A binder to the nucleoid-associated protein WPS_00290 faces a mixed chemical problem: the site is largely helical and rich in flexible, nonpolar methionines, with glutamines and charged side chains scattered among them. All structures here are computed, and each reported effect rests on a predicted interface rather than a measurement.

Target sequence: MNQAQMMQQMRKMQQEMARIQEELANTVVEGSASGGLVTVGITGEFQVKKVTIKPDAVDPDDVETLEDLLVVALNDALGKVQALSSQKMGALTGGLKIPGM

Starting minibinder, 86 residues: SREEREALERAERNAERNIEQAERIEARAQAVLERMERFARESGPGSEEIWRIYHRLKRFLKRHFGTALRVLRARLARVRRALARQ

Backbone model:
Amino acid sequence: MNQAQMMQQMRKMQQEMARIQEELANTVVEGSASGGLVTVGITGEFQVKKVTIKPDAVDPDDVETLEDLLVVALNDALGKVQALSSQKMGALTGGLKIPGM
Amino acid sequence: SREEREALERAERNAERNIEQAERIEARAQAVLERMERFARESGPGSEEIWRIYHRLKRFLKRHFGTALRVLRARLARVRRALARQ
Repeated sequence: MNQAQMMQQMRKMQQEMARIQEELANTVVEGSASGGLVTVGITGEFQVKKVTIKPDAVDPDDVETLEDLLVVALNDALGKVQALSSQKMGALTGGLKIPGM
Repeated sequence: SREEREALERAERNAERNIEQAERIEARAQAVLERMERFARESGPGSEEIWRIYHRLKRFLKRHFGTALRVLRARLARVRRALARQ
């Protein structure tokens, strides 16, 4: 592959990277606990956008349970964001041909 | 408790597979970066655009793989601790 072809592939990869970055930043993934009593919305770039807690999840005499539900919902959201990010990175690196690969 | 243990064992295997997949993708991404770096060095004068693209891609990949592997390894560690309590 000559220098011009290599530059074309590098620019294509940069364009695809920019598209993926925008997509991840604008995609909100929801994690949940206990059938939706606590939900958390996190973007593909790990920005927390929203936390929703239903009144049934709140017991003033048992704050520890709410804390546990939040941890579960956050970890669920983080796992889903990781899966989305890995899928996009796999497509980026596997879908472009780089000379000498 | 047997059902719980079996669920944890499945979660452990799934977490291990996810880590292995992420590591393979990271290795390919690193190989791509190494090729781009070599190309930039071999291009000599006028290689500023090549280096700019390289550094942007490197930063982007480091950000995503650093977070992904940390999250996955933390998940595996939590599953393994839960299994040890069984």

## Candidate 1: R28E

Binder Arg28, in helix 1, rests on target Thr93 and hydrogen-bonds to its backbone. In the R28E variant, the predicted hold on the target is essentially unchanged. Glu28 only grazes Thr93, suggesting that the hydrogen bond matters little. The starting design remains the running best.

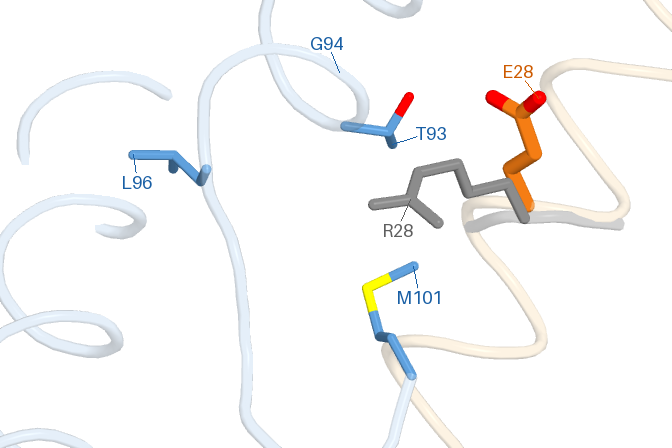
R28E near target Thr93 and Leu96, with the old side chain gray, the new one orange and target residues blue. These views use one predicted model apiece and draw its polar contacts as dashes; the text counts only contacts that most of the models share.

## Candidate 2: F60W

Binder Phe60, in helix 2, lies against target Met17, Gln21, Met89 and Leu92. With F60W, predicted binding drops sharply. No reliable pose emerges, possibly because the larger ring does not fit.

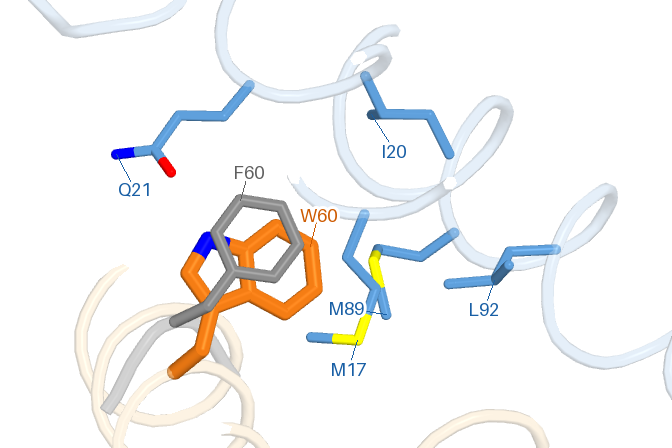
F60W among target Met17, Gln21, Met89 and Leu92.

## Candidate 3: F39L

Binder Phe39, in helix 1, contacts target Gln3, Met6, Met7 and Met10. Provided F39L is present, the hold is expected to loosen greatly. The binder cannot be placed with confidence; leucine may cover these methionines less well than a broad ring.

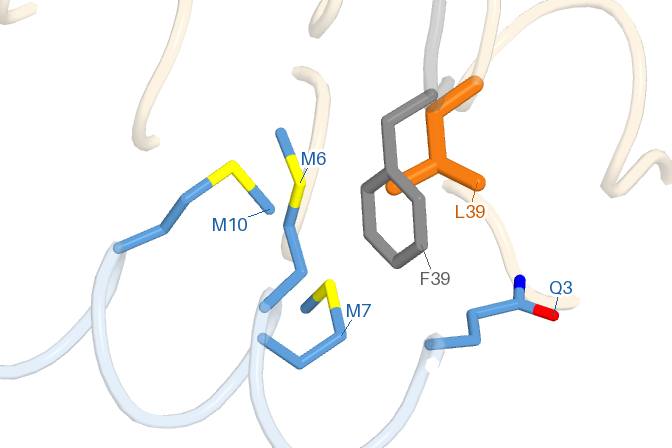
F39L beside target Gln3, Met6, Met7 and Met10.

## Candidate 4: F60H

This mutation puts a smaller, polar ring where binder Phe60 bridges target Met17 and Met89. In the F60H variant, the modelled hold is weaker. The pose is uncertain, but together with the tryptophan result this suggests that both size and nonpolar character matter.

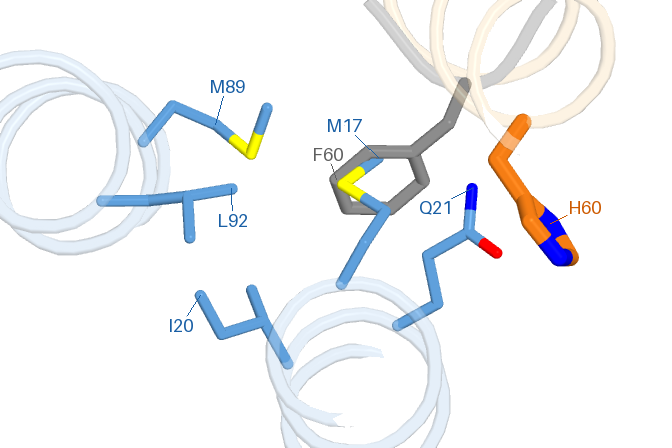
F60H among target Met17, Gln21, Met89 and Leu92.

## Candidate 5: V71L

Binder Val71, in helix 2, touches target Leu78. With V71L, computed binding stays about level. Leucine also reaches target Phe46, while binder Phe60 loses target Leu92. The position appears to tolerate extra bulk, but the mutation is not kept.

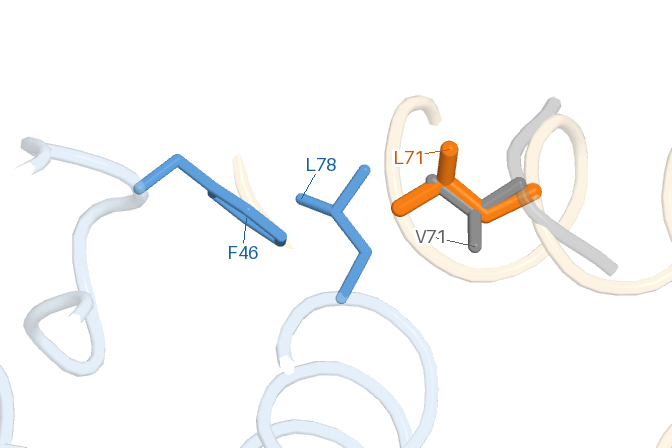
V71L beside target Phe46 and Leu78.

## Candidate 6: R78L

Binder Arg78, late in helix 2, leans on target Asn75. Provided R78L is present, the hold is predicted to tighten greatly, and this candidate becomes the running best.

The new leucine has no consistent target contact. Elsewhere, binder Asn18 meets target Gln82, binder Gln21 hydrogen-bonds to target Ser86, and binder Ala68 meets target Phe46. Binder Arg28 loses its hydrogen bond, and Phe60 leaves target Leu92. The benefit may be indirect, through a change in how the helices sit.

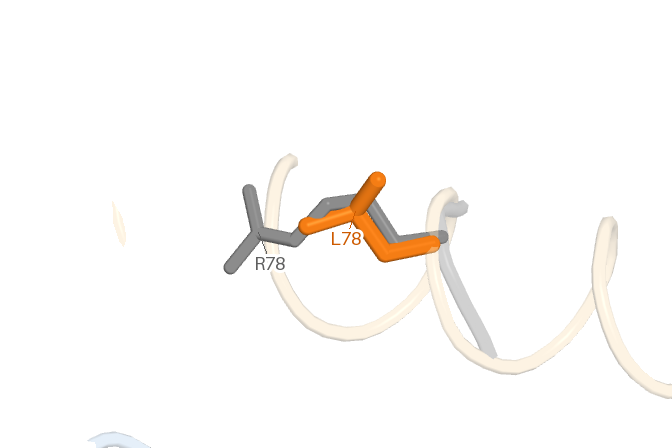
R78L, with the old binder laid onto the new pose and no target residue close enough to draw.

## Candidate 7: H64N

Binder His64, in helix 2, hydrogen-bonds to target Ser85 and touches Met89. In the H64N variant, the predicted hold is weaker. Asparagine merely brushes target Leu24, Ser85 and Met89, and binder Gln21 loses its bond to target Ser86. New packing elsewhere apparently cannot make up for the shorter side chain.

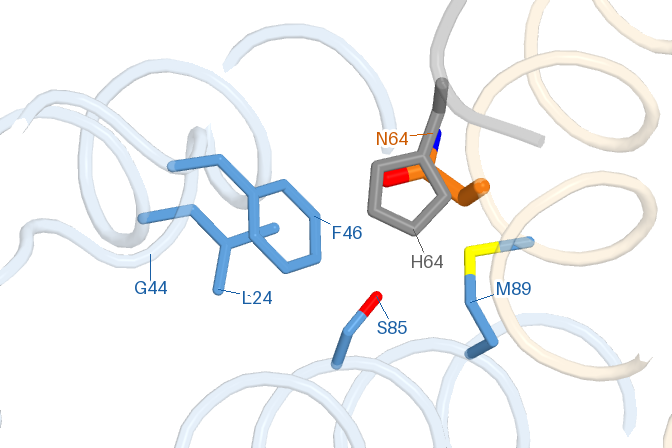
H64N near target Leu24, Ser85 and Met89.

## Candidate 8: I53M

Binder Ile53, in helix 2, sits against target Met10, Arg11 and Gln14. With I53M, modelled binding goes down. Methionine keeps those partners, adds target Met7 and makes a backbone hydrogen bond to Gln14, so local contacts do not explain the decline. Loss of the bond from binder Gln21 to target Ser86 may contribute.

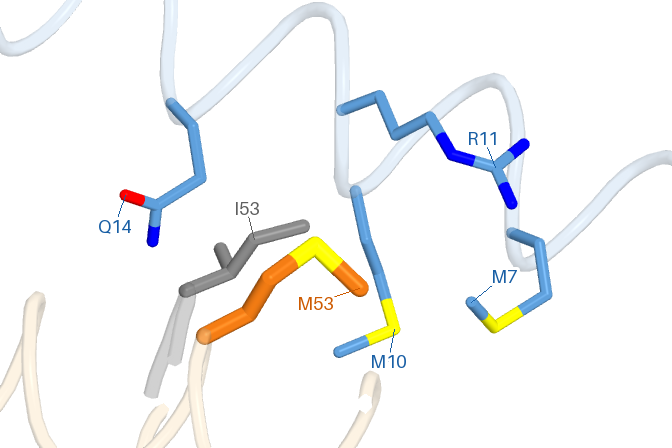
I53M beside target Met7, Met10, Arg11 and Gln14.

## Candidate 9: I50P

Binder Ile50, early in helix 2, contacts target Met7 and Met10. Provided I50P is present, the hold is expected to tighten, and the mutation joins R78L in the running best. Proline touches the same methionines, and binder Glu4 now approaches the like-charged target Asp68, neither of which explains the gain. Proline's rigid backbone may suit the start of the helix.

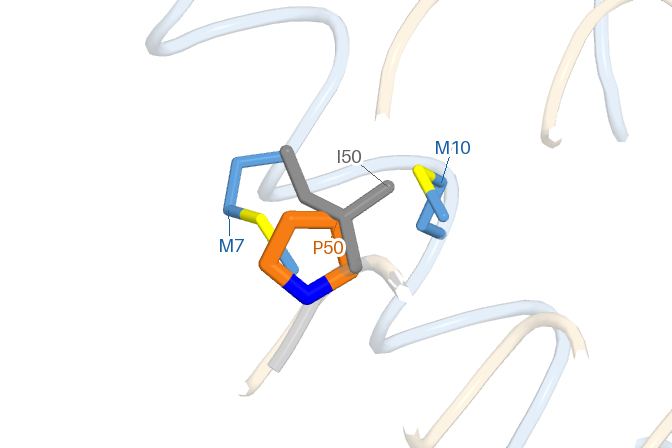
I50P against target Met7 and Met10.

## Candidate 10: E4G and E49Y

Binder Glu4, in helix 1, lies near target Asp68, while Glu49, in binder helix 2, touches target Met7 and forms a salt bridge with Arg11. In the double variant, the predicted hold is far weaker. Gly4 has no lasting contact. Tyr49 keeps the packing and hydrogen-bonds to target Gln14, but the salt bridge is gone. That loss or helix destabilization by glycine could be responsible; neither is tested alone.

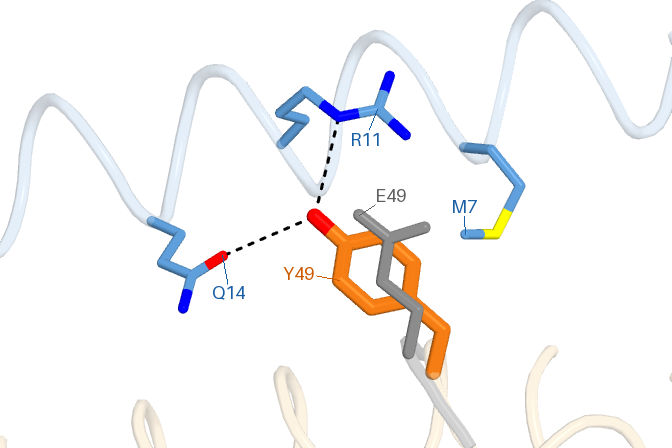
E49Y beside target Met7, Arg11 and Gln14.

## Candidate 11: F39I

Isoleucine replaces the binder's Phe39 ring, which spans target Gln3, Met6, Met7 and Met10. With F39I, computed binding falls steeply. Only Met6 and Met10 remain in reach. As with leucine, a smaller aliphatic group seems unable to cover this patch.

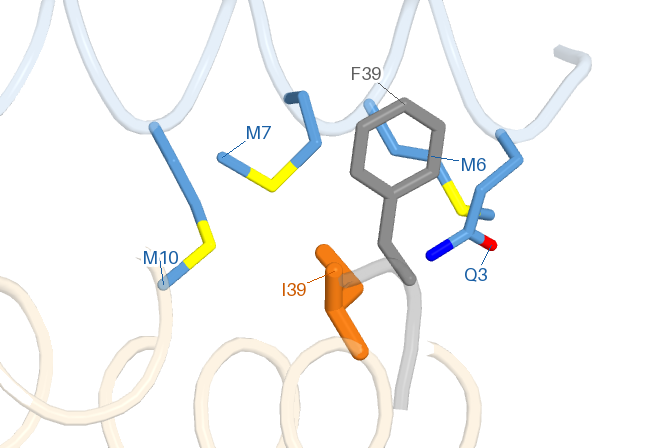
F39I beside target Gln3, Met6, Met7 and Met10.

## Candidate 12: R56W and L72F

In binder helix 2, Arg56 hydrogen-bonds to target Gln14, and Leu72 touches target Gln82. Provided both mutations are present, the hold is predicted to loosen. Trp56 lies across target Gln14, Met17 and Ala18, while Phe72 adds target Phe46. The lost hydrogen bond or the bulk of either ring may outweigh the extra packing.

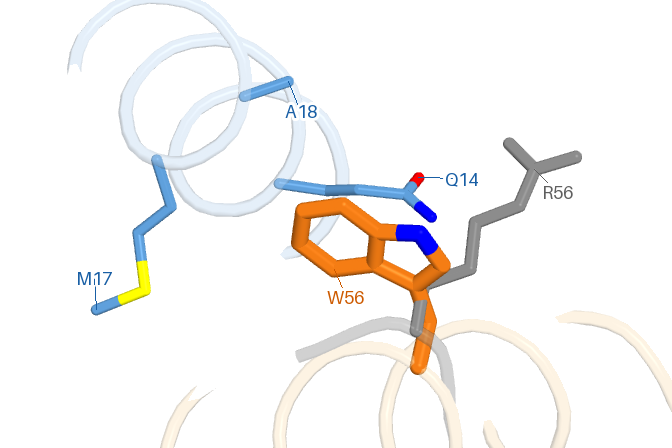
R56W against target Gln14, Met17 and Ala18.

## Candidate 13: F39Q and E49D

Binder Phe39 covers the target's N-terminal methionines, and binder Glu49 pairs with target Arg11. In the double variant, the modelled hold is much weaker. Gln39 retains only target Met6, and the shorter Asp49 scarcely reaches target Met7 or Arg11. This fits the other Phe39 replacements, although the lost salt bridge may also matter.

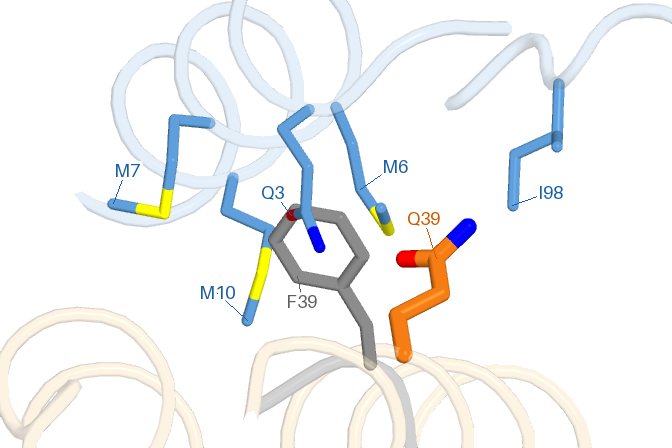
F39Q near target Met6, Met7 and Met10.

## Candidate 14: N18S

Binder Asn18, in helix 1, rests against target Gln82. With N18S, predicted binding hardly moves, and the running best stands. Serine keeps the contact, so either small polar residue appears adequate.

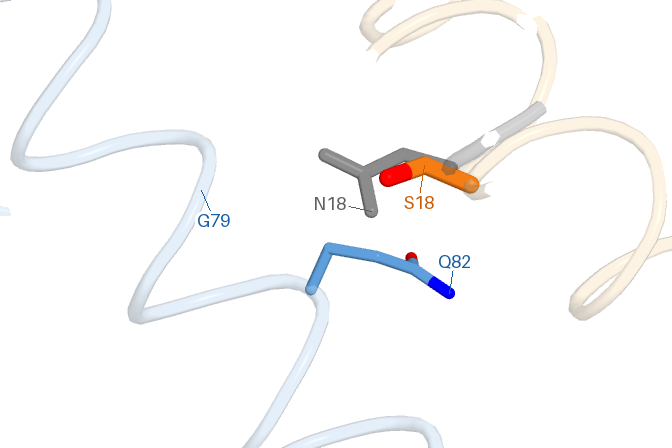
N18S near target Gly79 and Gln82.

## Candidate 15: V32I and M36R

In binder helix 1, Val32 and Met36 both touch target Met13, and Met36 also reaches target Met10. Provided both mutations are present, the hold is expected to loosen severely. No dependable pose results. Placing a charge among methionines is a plausible cause, but crowding by isoleucine cannot be excluded.

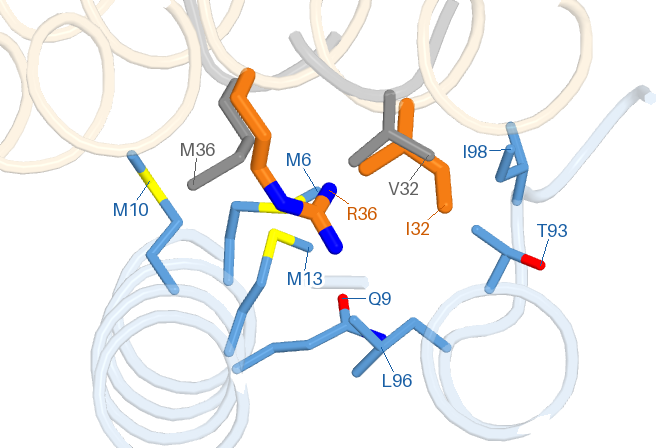
M36R and V32I near target Met10, Met13, Leu96 and Ile98.

## Candidate 16: L57I

Binder Leu57, in helix 2, contacts target Met13 and Met17. In the L57I variant, the computed hold is about the same, and the mutation is not kept. Isoleucine meets both methionines, suggesting that branching matters little here.

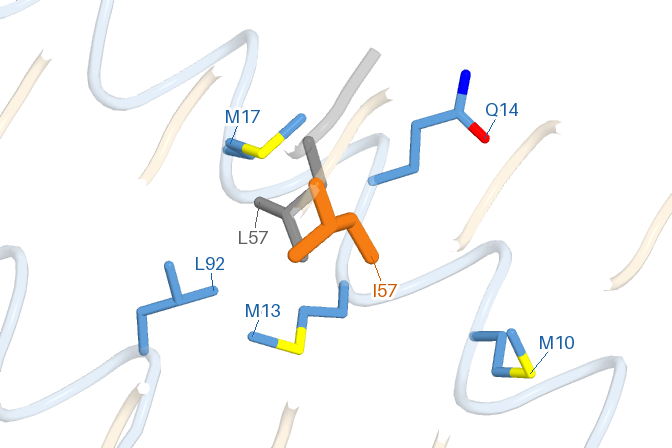
L57I beside target Met13 and Met17.

## Candidate 17: R35L and R75A

Binder Arg35, in helix 1, touches target Ile98 and hydrogen-bonds to the Pro99 backbone. Binder Arg75, in helix 2, hydrogen-bonds to target Asn75 and touches target Leu78. With both mutations, predicted binding rises sharply, giving a new running best.

Leu35 settles against target Met6 and Leu96, and Ala75 makes a backbone hydrogen bond to target Asn75. Binder Ala7 and Leu8 now reach target Val72. Leucine may better match its nonpolar surroundings, and alanine may allow a closer approach, but their contributions cannot be separated.

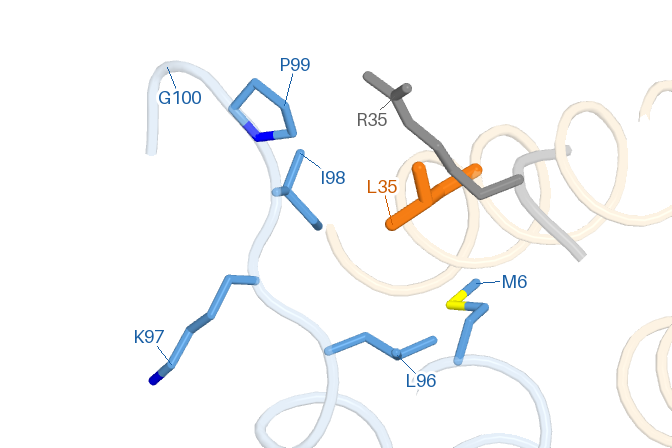
R35L near target Met6, Leu96, Ile98 and Pro99.

## The best design and what the target favors

The best design overall carries R35L, I50P, R75A and R78L. Its interface is modelled with confidence, and its predicted binding is far better than that of the start.

Final sequence: SREEREALERAERNAERNIEQAERIEARAQAVLELMERFARESGPGSEEPWRIYHRLKRFLKRHFGTALRVLRAALALVRRALARQ

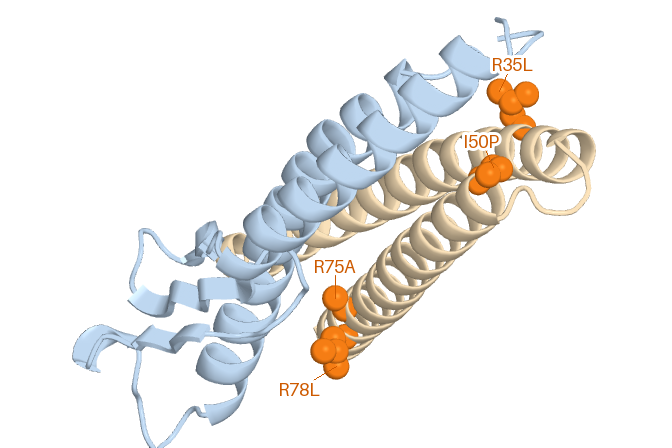
The final complex, with the target pale blue, the binder pale orange and side chains that differ from the start as orange spheres.

The predictions favor phenylalanine at binder positions 39 and 60, where it covers target methionines and every replacement tried fares worse. Around these rings they favor a nonpolar binder face of Val32, Leu35, Met36, Pro50 and Ile53, with leucine or isoleucine at 57. The preferred polar contacts join binder His64 to target Ser85 and binder Glu49 to target Arg11. Late in helix 2, alanine at 75 and leucine at 78 are favored over arginine. The evidence for positions 32, 35, 36, 49 and 75 comes only from paired mutations, while positions 18, 28 and 71 tolerate the changes tried.

The predictions argue against replacing either phenylalanine, shortening the polar side chains at 49 and 64 and, tentatively, putting charge among the methionines. Added bulk, as tried at 53 and at 56 with 72, can also weaken predicted binding even when it touches more of the target.